# Substitutions in a minibinder against guanylate kinase

A glutamate on a strand of guanylate kinase sits near a lysine from a neighbouring helix, so a binder approaching this site meets both charges at once. The target enzyme comes from the Terrabacteria group, and the design is a 70-residue minibinder.

Target sequence: MTQAQLTVLAGPTAVGKGTVVAALLKRYPHLRVSVSATTRNPRPGELDGVHYYFVSPSEFDSMIERGEMLEWALVHGKNKYGTPRGPVDTALAAGEPVLLEIDLAGARQVRANRPDAQFIFLAPPSWEELERRLVGRGTEGPEERERRLATARVEVEAASEFDHVVINDDVDRAVSELAGLIGLE

Starting binder: SILEFFENRFLGDDDEDPEEDFEDNDFVATGLYQFFFYHLPQITEEDKEEFFEFGKKHPAFKDYIEIFLN

Binding has not been measured; every structure and effect here is a computed prediction. Each variant makes substitutions in the binder and is compared with the baseline, the best design so far.

## 1. Arg9Ile/Phe27His

What does Arg9Ile/Phe27His do to the starting design?

The predicted effect is strongly positive, and both substitutions enter the baseline. Ile9, in helix 1, gives up a salt bridge to target Glu46 but removes a positive charge near target Arg40. His27, in helix 3, keeps the phenylalanine's packing against target Ser36, Tyr81 and Gly82 while adding hydrogen bonds to Ser36 and Glu71. Either change could account for the gain.

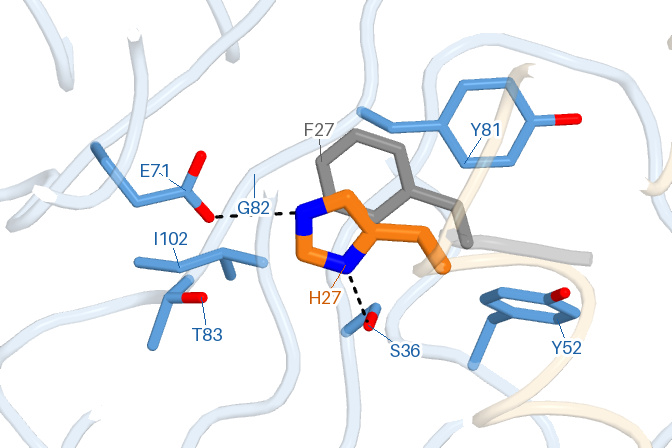
Phe27His, with the old side chain gray, the new one orange, and target residues including Ser36, Glu71 and Tyr81 blue. Dashes in these pictures mark polar contacts in a single prediction; the text goes by what most predictions agree on, which may be fewer bonds.

## 2. Asp26Phe/Tyr38Arg

How does helix 3 respond to Asp26Phe/Tyr38Arg?

This pair has a negative predicted effect and is dropped. Phe26 lies against an acidic patch of the target, losing the aspartate's salt bridge to Lys17 and hydrogen bond to the Asp103 backbone. Arg38 retains target Val50 but lets go of Leu47. Both may be chemical mismatches.

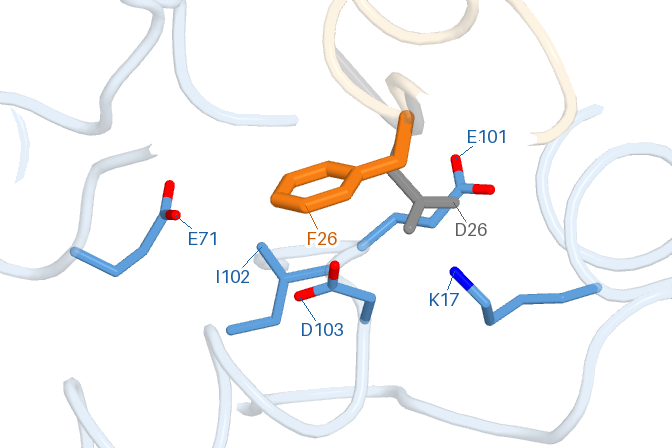
Asp26Phe beside target Lys17, Glu71, Glu101, Ile102 and Asp103.

## 3. Tyr64Phe

Does removing a hydroxyl with Tyr64Phe matter?

The predicted effect is neutral, so Tyr64 stays. Either ring in helix 5 rests against target Gly18 and Ala22, suggesting that the hydroxyl contributes little here.

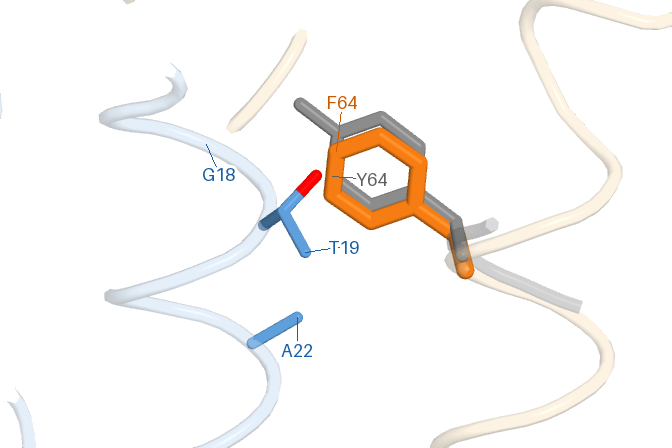
Tyr64Phe with target Gly18, Thr19 and Ala22.

## 4. Gly31Ile

What happens when Gly31Ile adds a side chain to helix 3?

Its predicted effect is negative, and the baseline stands. Glycine only grazes target His51 and Tyr52. Isoleucine packs against Tyr52, but binder Asn25 and Asp26 lose their packing with target Val75 and Glu101, respectively. Branching close to the backbone may disturb how the helix sits.

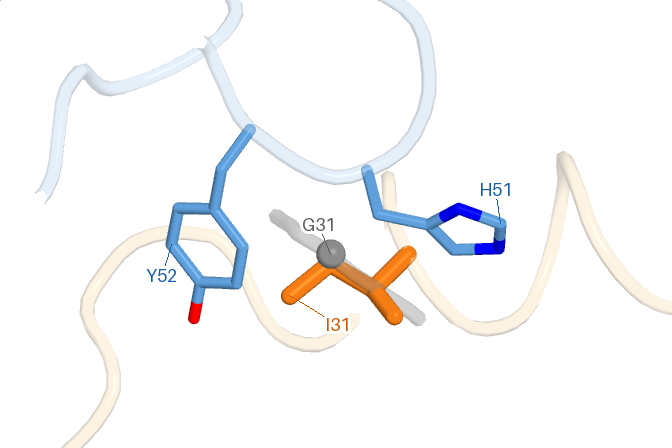
Gly31Ile next to target His51 and Tyr52.

## 5. Asp26Pro/His27Tyr

What comes of changing adjacent residues with Asp26Pro/His27Tyr?

Together they are neutral in the prediction, and neither is kept. Pro26 touches target Ile102 without the aspartate's polar bonds. Tyr27 still hydrogen bonds to target Glu71 and reaches Val75, but loses Ser36. The site appears to accept another polar aromatic ring.

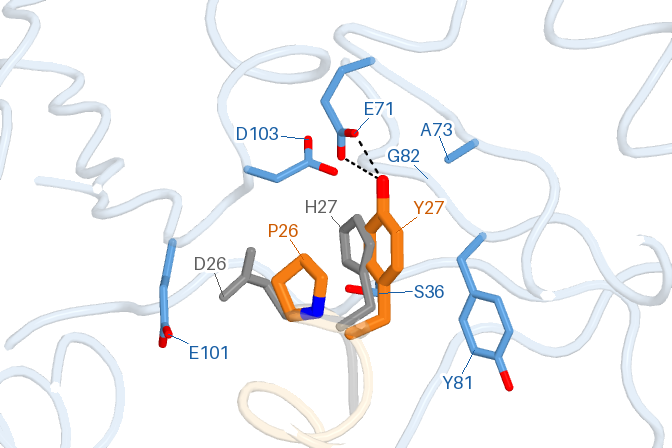
Asp26Pro/His27Tyr among target Ser36, Glu71, Tyr81, Glu101 and Asp103.

## 6. Asp26Glu/Phe35Arg

How do the charged side chains of Asp26Glu/Phe35Arg fare?

The predicted effect is negative, leaving the baseline unchanged. Glu26 keeps the salt bridge to target Lys17, but its charge approaches Asp103 and the backbone hydrogen bond there disappears. Arg35, in helix 3, still contacts target His51 and pairs with Glu46, yet sits near Arg40. Repulsion at either position may outweigh the attraction.

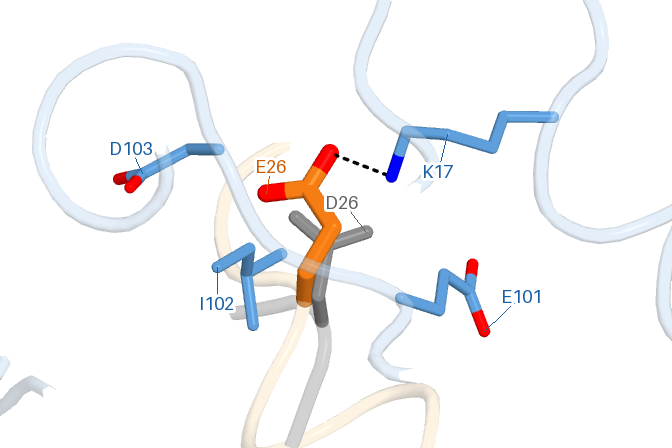
Asp26Glu with target Lys17, Glu101, Ile102 and Asp103.

## 7. Phe5Ile

What does Phe5Ile change in helix 1?

A positive predicted effect brings Ile5 into the baseline. Both side chains lie against target Gly45, so that contact does not explain the gain. Binder Asn8 now meets target Pro44, and binder Tyr64 meets target Thr19, hinting that the smaller residue lets the binder settle better.

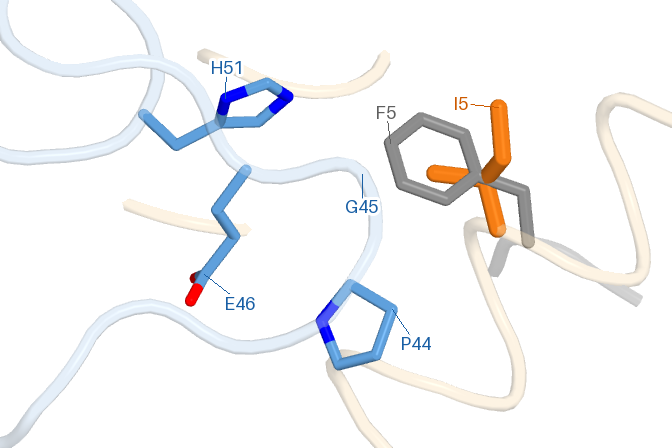
Phe5Ile near target Pro44, Gly45, Glu46 and His51.

## 8. Gly31Leu

How does Gly31Leu compare with the baseline's glycine?

The predicted effect is positive, and Leu31 is carried forward. It packs against both target His51 and Tyr52, which glycine hardly reaches. Leucine branches farther from the backbone than isoleucine and suits helices better, which may let it fill this space without displacing its neighbours.

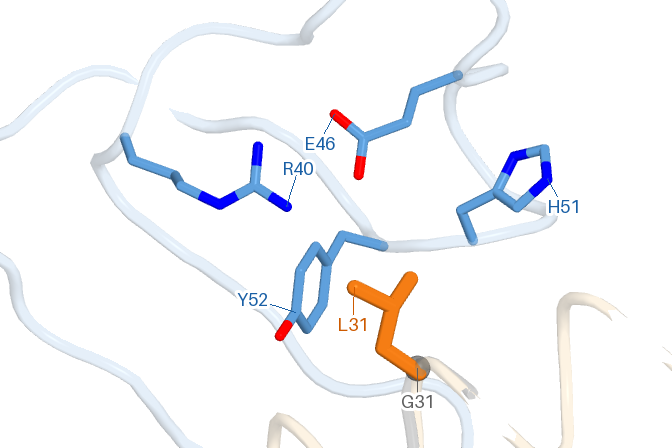
Gly31Leu among target Arg40, Glu46, His51 and Tyr52.

## 9. Tyr38Glu

What if Tyr38Glu replaces a ring with an acid?

Here the predicted effect is strongly negative, so Tyr38 remains. Tyrosine covers target Leu47 and Val50, whereas glutamate finds no lasting partner. The binder shifts, and its Ile5 and Asn8 lose target Gly45 and Pro44. This hydrophobic contact probably helps position the whole binder.

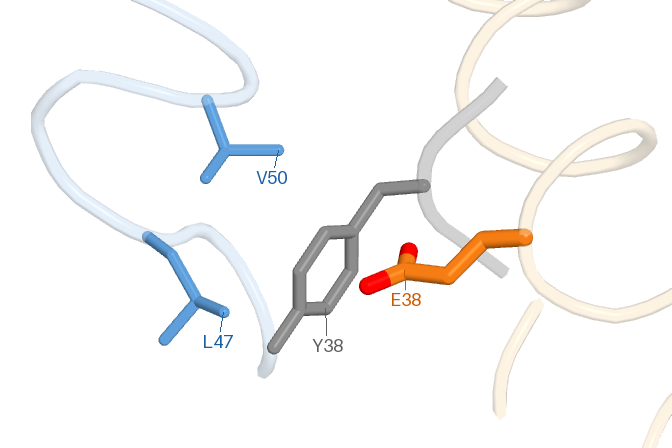
Tyr38Glu beside target Leu47 and Val50.

## 10. Asp26Pro

What does Asp26Pro do by itself?

Its predicted effect is neutral, and the baseline keeps Asp26. Proline rests against target Ile102 and Asp103, giving up both the salt bridge to Lys17 and the like-charge approach to Glu101. The lost attraction and relieved repulsion may roughly cancel.

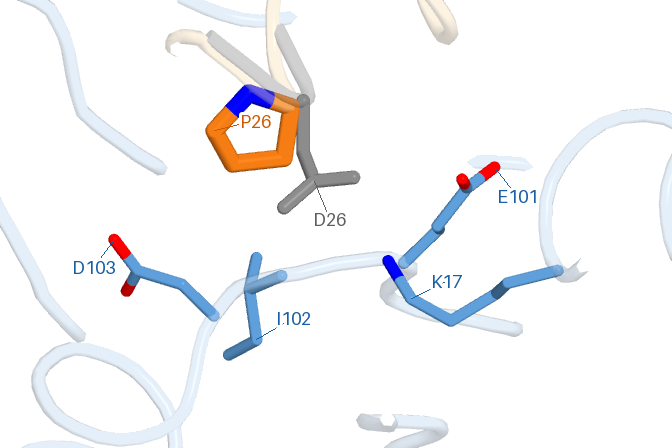
Asp26Pro with target Lys17, Glu101, Ile102 and Asp103.

## 11. Asp26Met/Leu31Phe

How does the site take the larger side chains of Asp26Met/Leu31Phe?

A large negative predicted effect rules the pair out. Met26 touches target Ile102 and Asp103 but lacks the aspartate's polar bonds. Phe31 keeps target His51 and Tyr52 and extends to Glu46, while binder Asn8 and Tyr64 lose some packing. Crowding is plausible, though neither substitution is isolated.

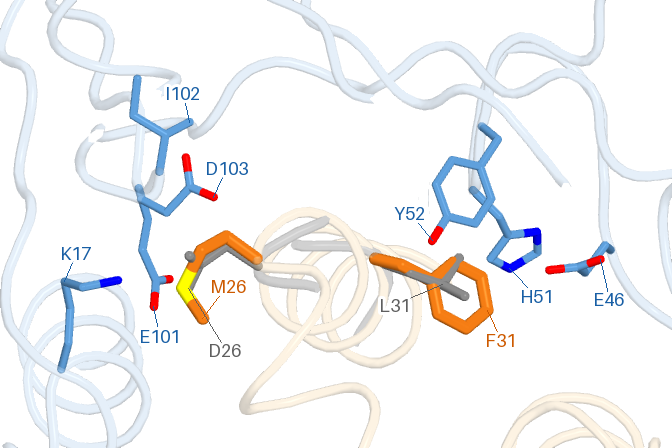
Asp26Met/Leu31Phe with target Lys17, Glu46, His51, Tyr52 and Ile102.

## 12. Glu23Asn/Asp26Glu

What follows from Glu23Asn/Asp26Glu?

The predicted effect is strongly negative, and the baseline holds. In helix 2, Asn23 loses the glutamate's contact with target Thr13. Glu26 still pairs with target Lys17, but binder His27 loses its packing against target Ser36 and its backbone hydrogen bond to Tyr52. Both variants containing Glu26 do worse, suggesting that the longer acid fits poorly, although each carries another substitution.

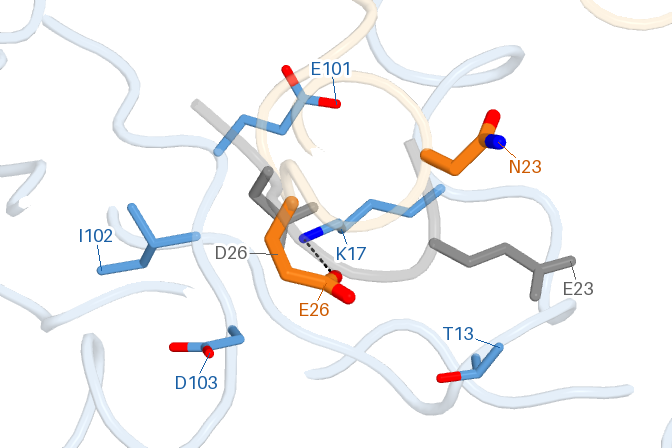
Glu23Asn/Asp26Glu near target Thr13, Lys17, Glu101 and Asp103.

## 13. Asp24Asn/Thr30Ser

Do the conservative substitutions Asp24Asn/Thr30Ser make a difference?

Their predicted effect is neutral, and neither is adopted. Asn24, in helix 2, loses the aspartate's hydrogen bond and packing with target His76. Ser30, in helix 3, trades packing against target Val33 for a hydrogen bond to the Ser34 backbone. These changes may offset each other.

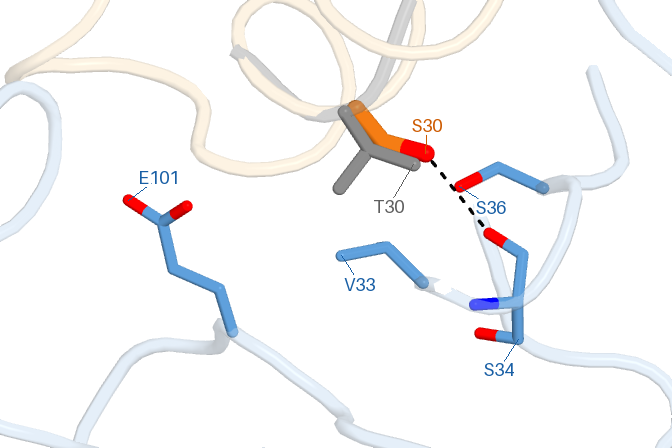
Thr30Ser beside target Val33, Ser34, Ser36 and Glu101.

## 14. Phe37Leu

What does Phe37Leu do farther along helix 3?

The prediction is essentially unchanged, so Phe37 stays. Phenylalanine leans on target Leu25, which leucine only brushes. That contact seems to contribute little.

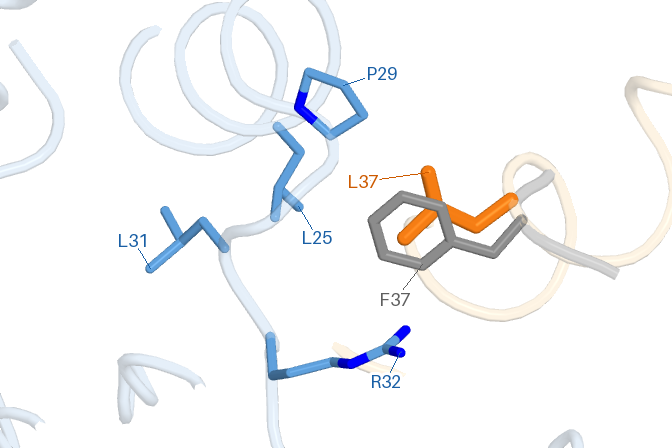
Phe37Leu with target Leu25, Pro29, Leu31 and Arg32.

## 15. Leu31Arg

What happens when Leu31Arg introduces a charge?

The predicted effect is negative, and leucine is retained. Arginine hydrogen bonds to target Tyr52 but loses the packing against His51 and approaches Arg40 and Arg43. The new bond probably cannot repay the lost packing and added repulsion.

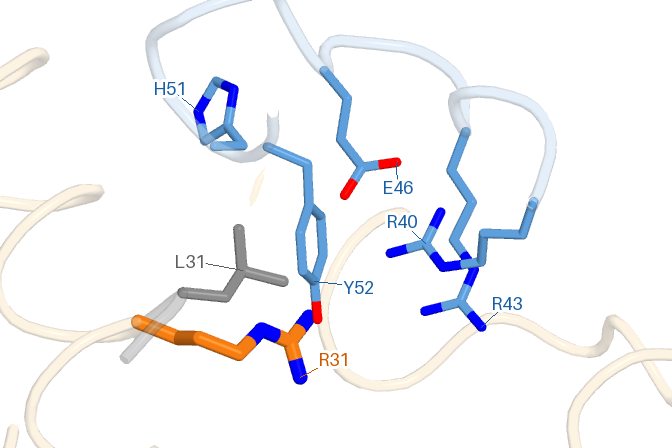
Leu31Arg among target Arg40, Arg43, His51 and Tyr52.

## 16. Asp26Ser/Ala29Arg

How does Asp26Ser/Ala29Arg, removing an acid and adding a base, turn out?

With a positive predicted effect, this variant becomes the baseline. Ser26 keeps packing against target Glu101 and Ile102, shedding both the Lys17 salt bridge and the charge conflict with Glu101. In the same helix, Arg29 forms a salt bridge with target Glu101, which alanine scarcely reaches, though it also nears Lys17. Together they appear to complement Glu101 better.

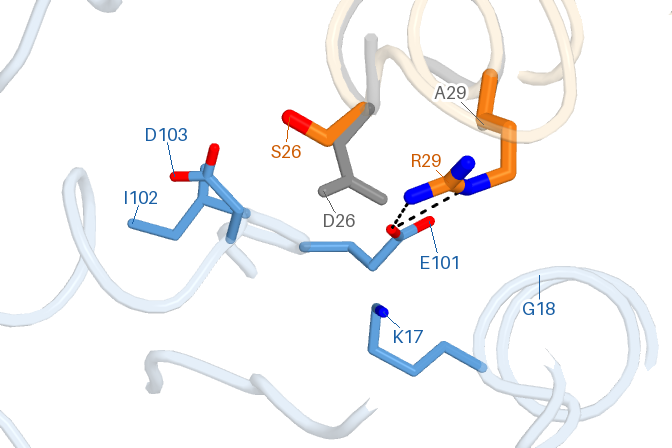
Asp26Ser/Ala29Arg beside target Lys17, Glu101, Ile102 and Asp103.

## 17. Tyr33Gln/Phe68Leu

What results when Tyr33Gln/Phe68Leu replaces rings in helices 3 and 5?

The predicted effect is negative, so both rings stay. Tyr33 hydrogen bonds to target Glu101 and the Gly18 backbone while contacting Val21, Leu25 and Val33; glutamine keeps only Leu25. Leu68 retains target Ala22 but loses a backbone hydrogen bond to Lys26. Either loss could contribute.

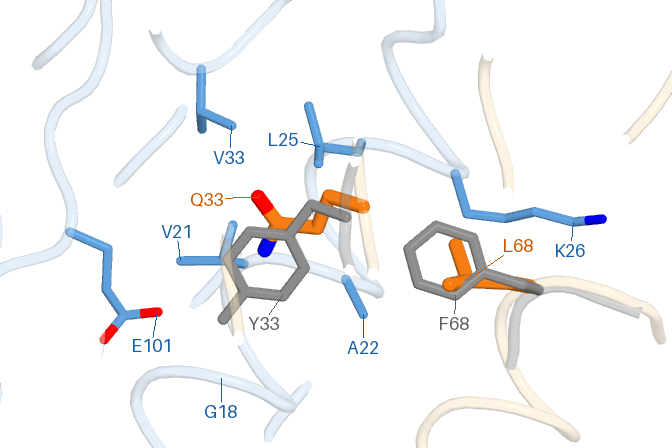
Tyr33Gln/Phe68Leu with target Gly18, Val21, Ala22, Leu25, Lys26 and Glu101.

## 18. Ile9Lys

How does helix 1 respond to Ile9Lys?

This substitution has a strongly negative predicted effect and is discarded. Lysine keeps the backbone hydrogen bond to target Arg43 and adds a salt bridge to Glu46. However, binder Ile5, Asn8 and Asp14 lose their respective contacts with target Gly45, Pro44 and Arg43. A positive charge seems ill suited to this arginine-bearing loop, consistent with the first variant.

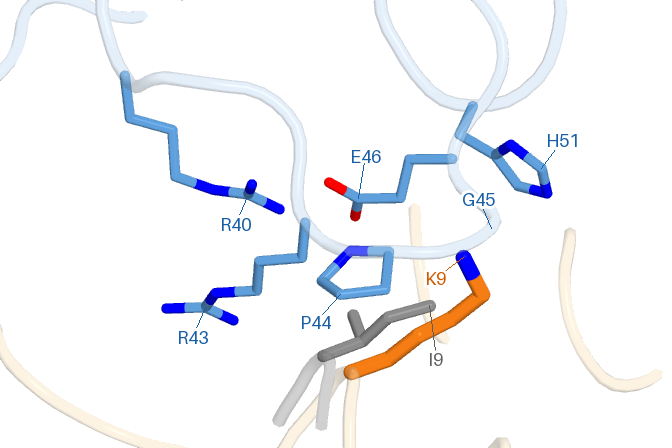
Ile9Lys near target Arg40, Arg43, Pro44, Gly45 and Glu46.

## Which design ranks highest?

Variant 16 does, carrying Phe5Ile/Arg9Ile/Asp26Ser/Phe27His/Ala29Arg/Gly31Leu. It ranks far above the start, and its interface is predicted with confidence.

Final binder: SILEIFENIFLGDDDEDPEEDFEDNSHVRTLLYQFFFYHLPQITEEDKEEFFEFGKKHPAFKDYIEIFLN

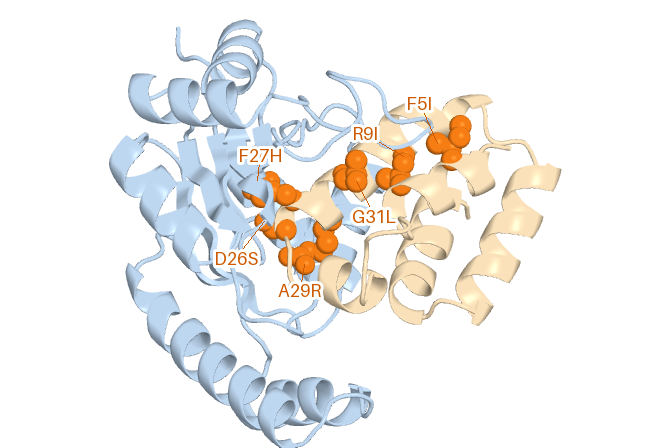
The final complex, with the target pale blue, the binder pale orange, and side chains that differ from the start as orange spheres.

## What does this target want from a binder?

The predictions favor an interface built around helix 3. Binder position 27 suits a polar aromatic ring that can hydrogen bond to target Glu71. Position 31 prefers leucine against target His51 and Tyr52, and position 38 favors tyrosine over an acid for covering target Leu47 and Val50. Around target Glu101, the favored binder arrangement combines a small neutral residue at 26, arginine at 29 and tyrosine at 33, though these are only tested in paired substitutions.

In helix 1, isoleucines at 5 and 9 are favored against the target loop from Arg43 to Glu46. Binder positions 37 and 64 tolerate the conservative hydrophobic replacements tried.

The predictions argue against positive charges near target Arg40 and Arg43, even when they gain a salt bridge to Glu46, and against isoleucine at binder position 31. An added contact is best judged together with the charges around it and the contacts it costs elsewhere.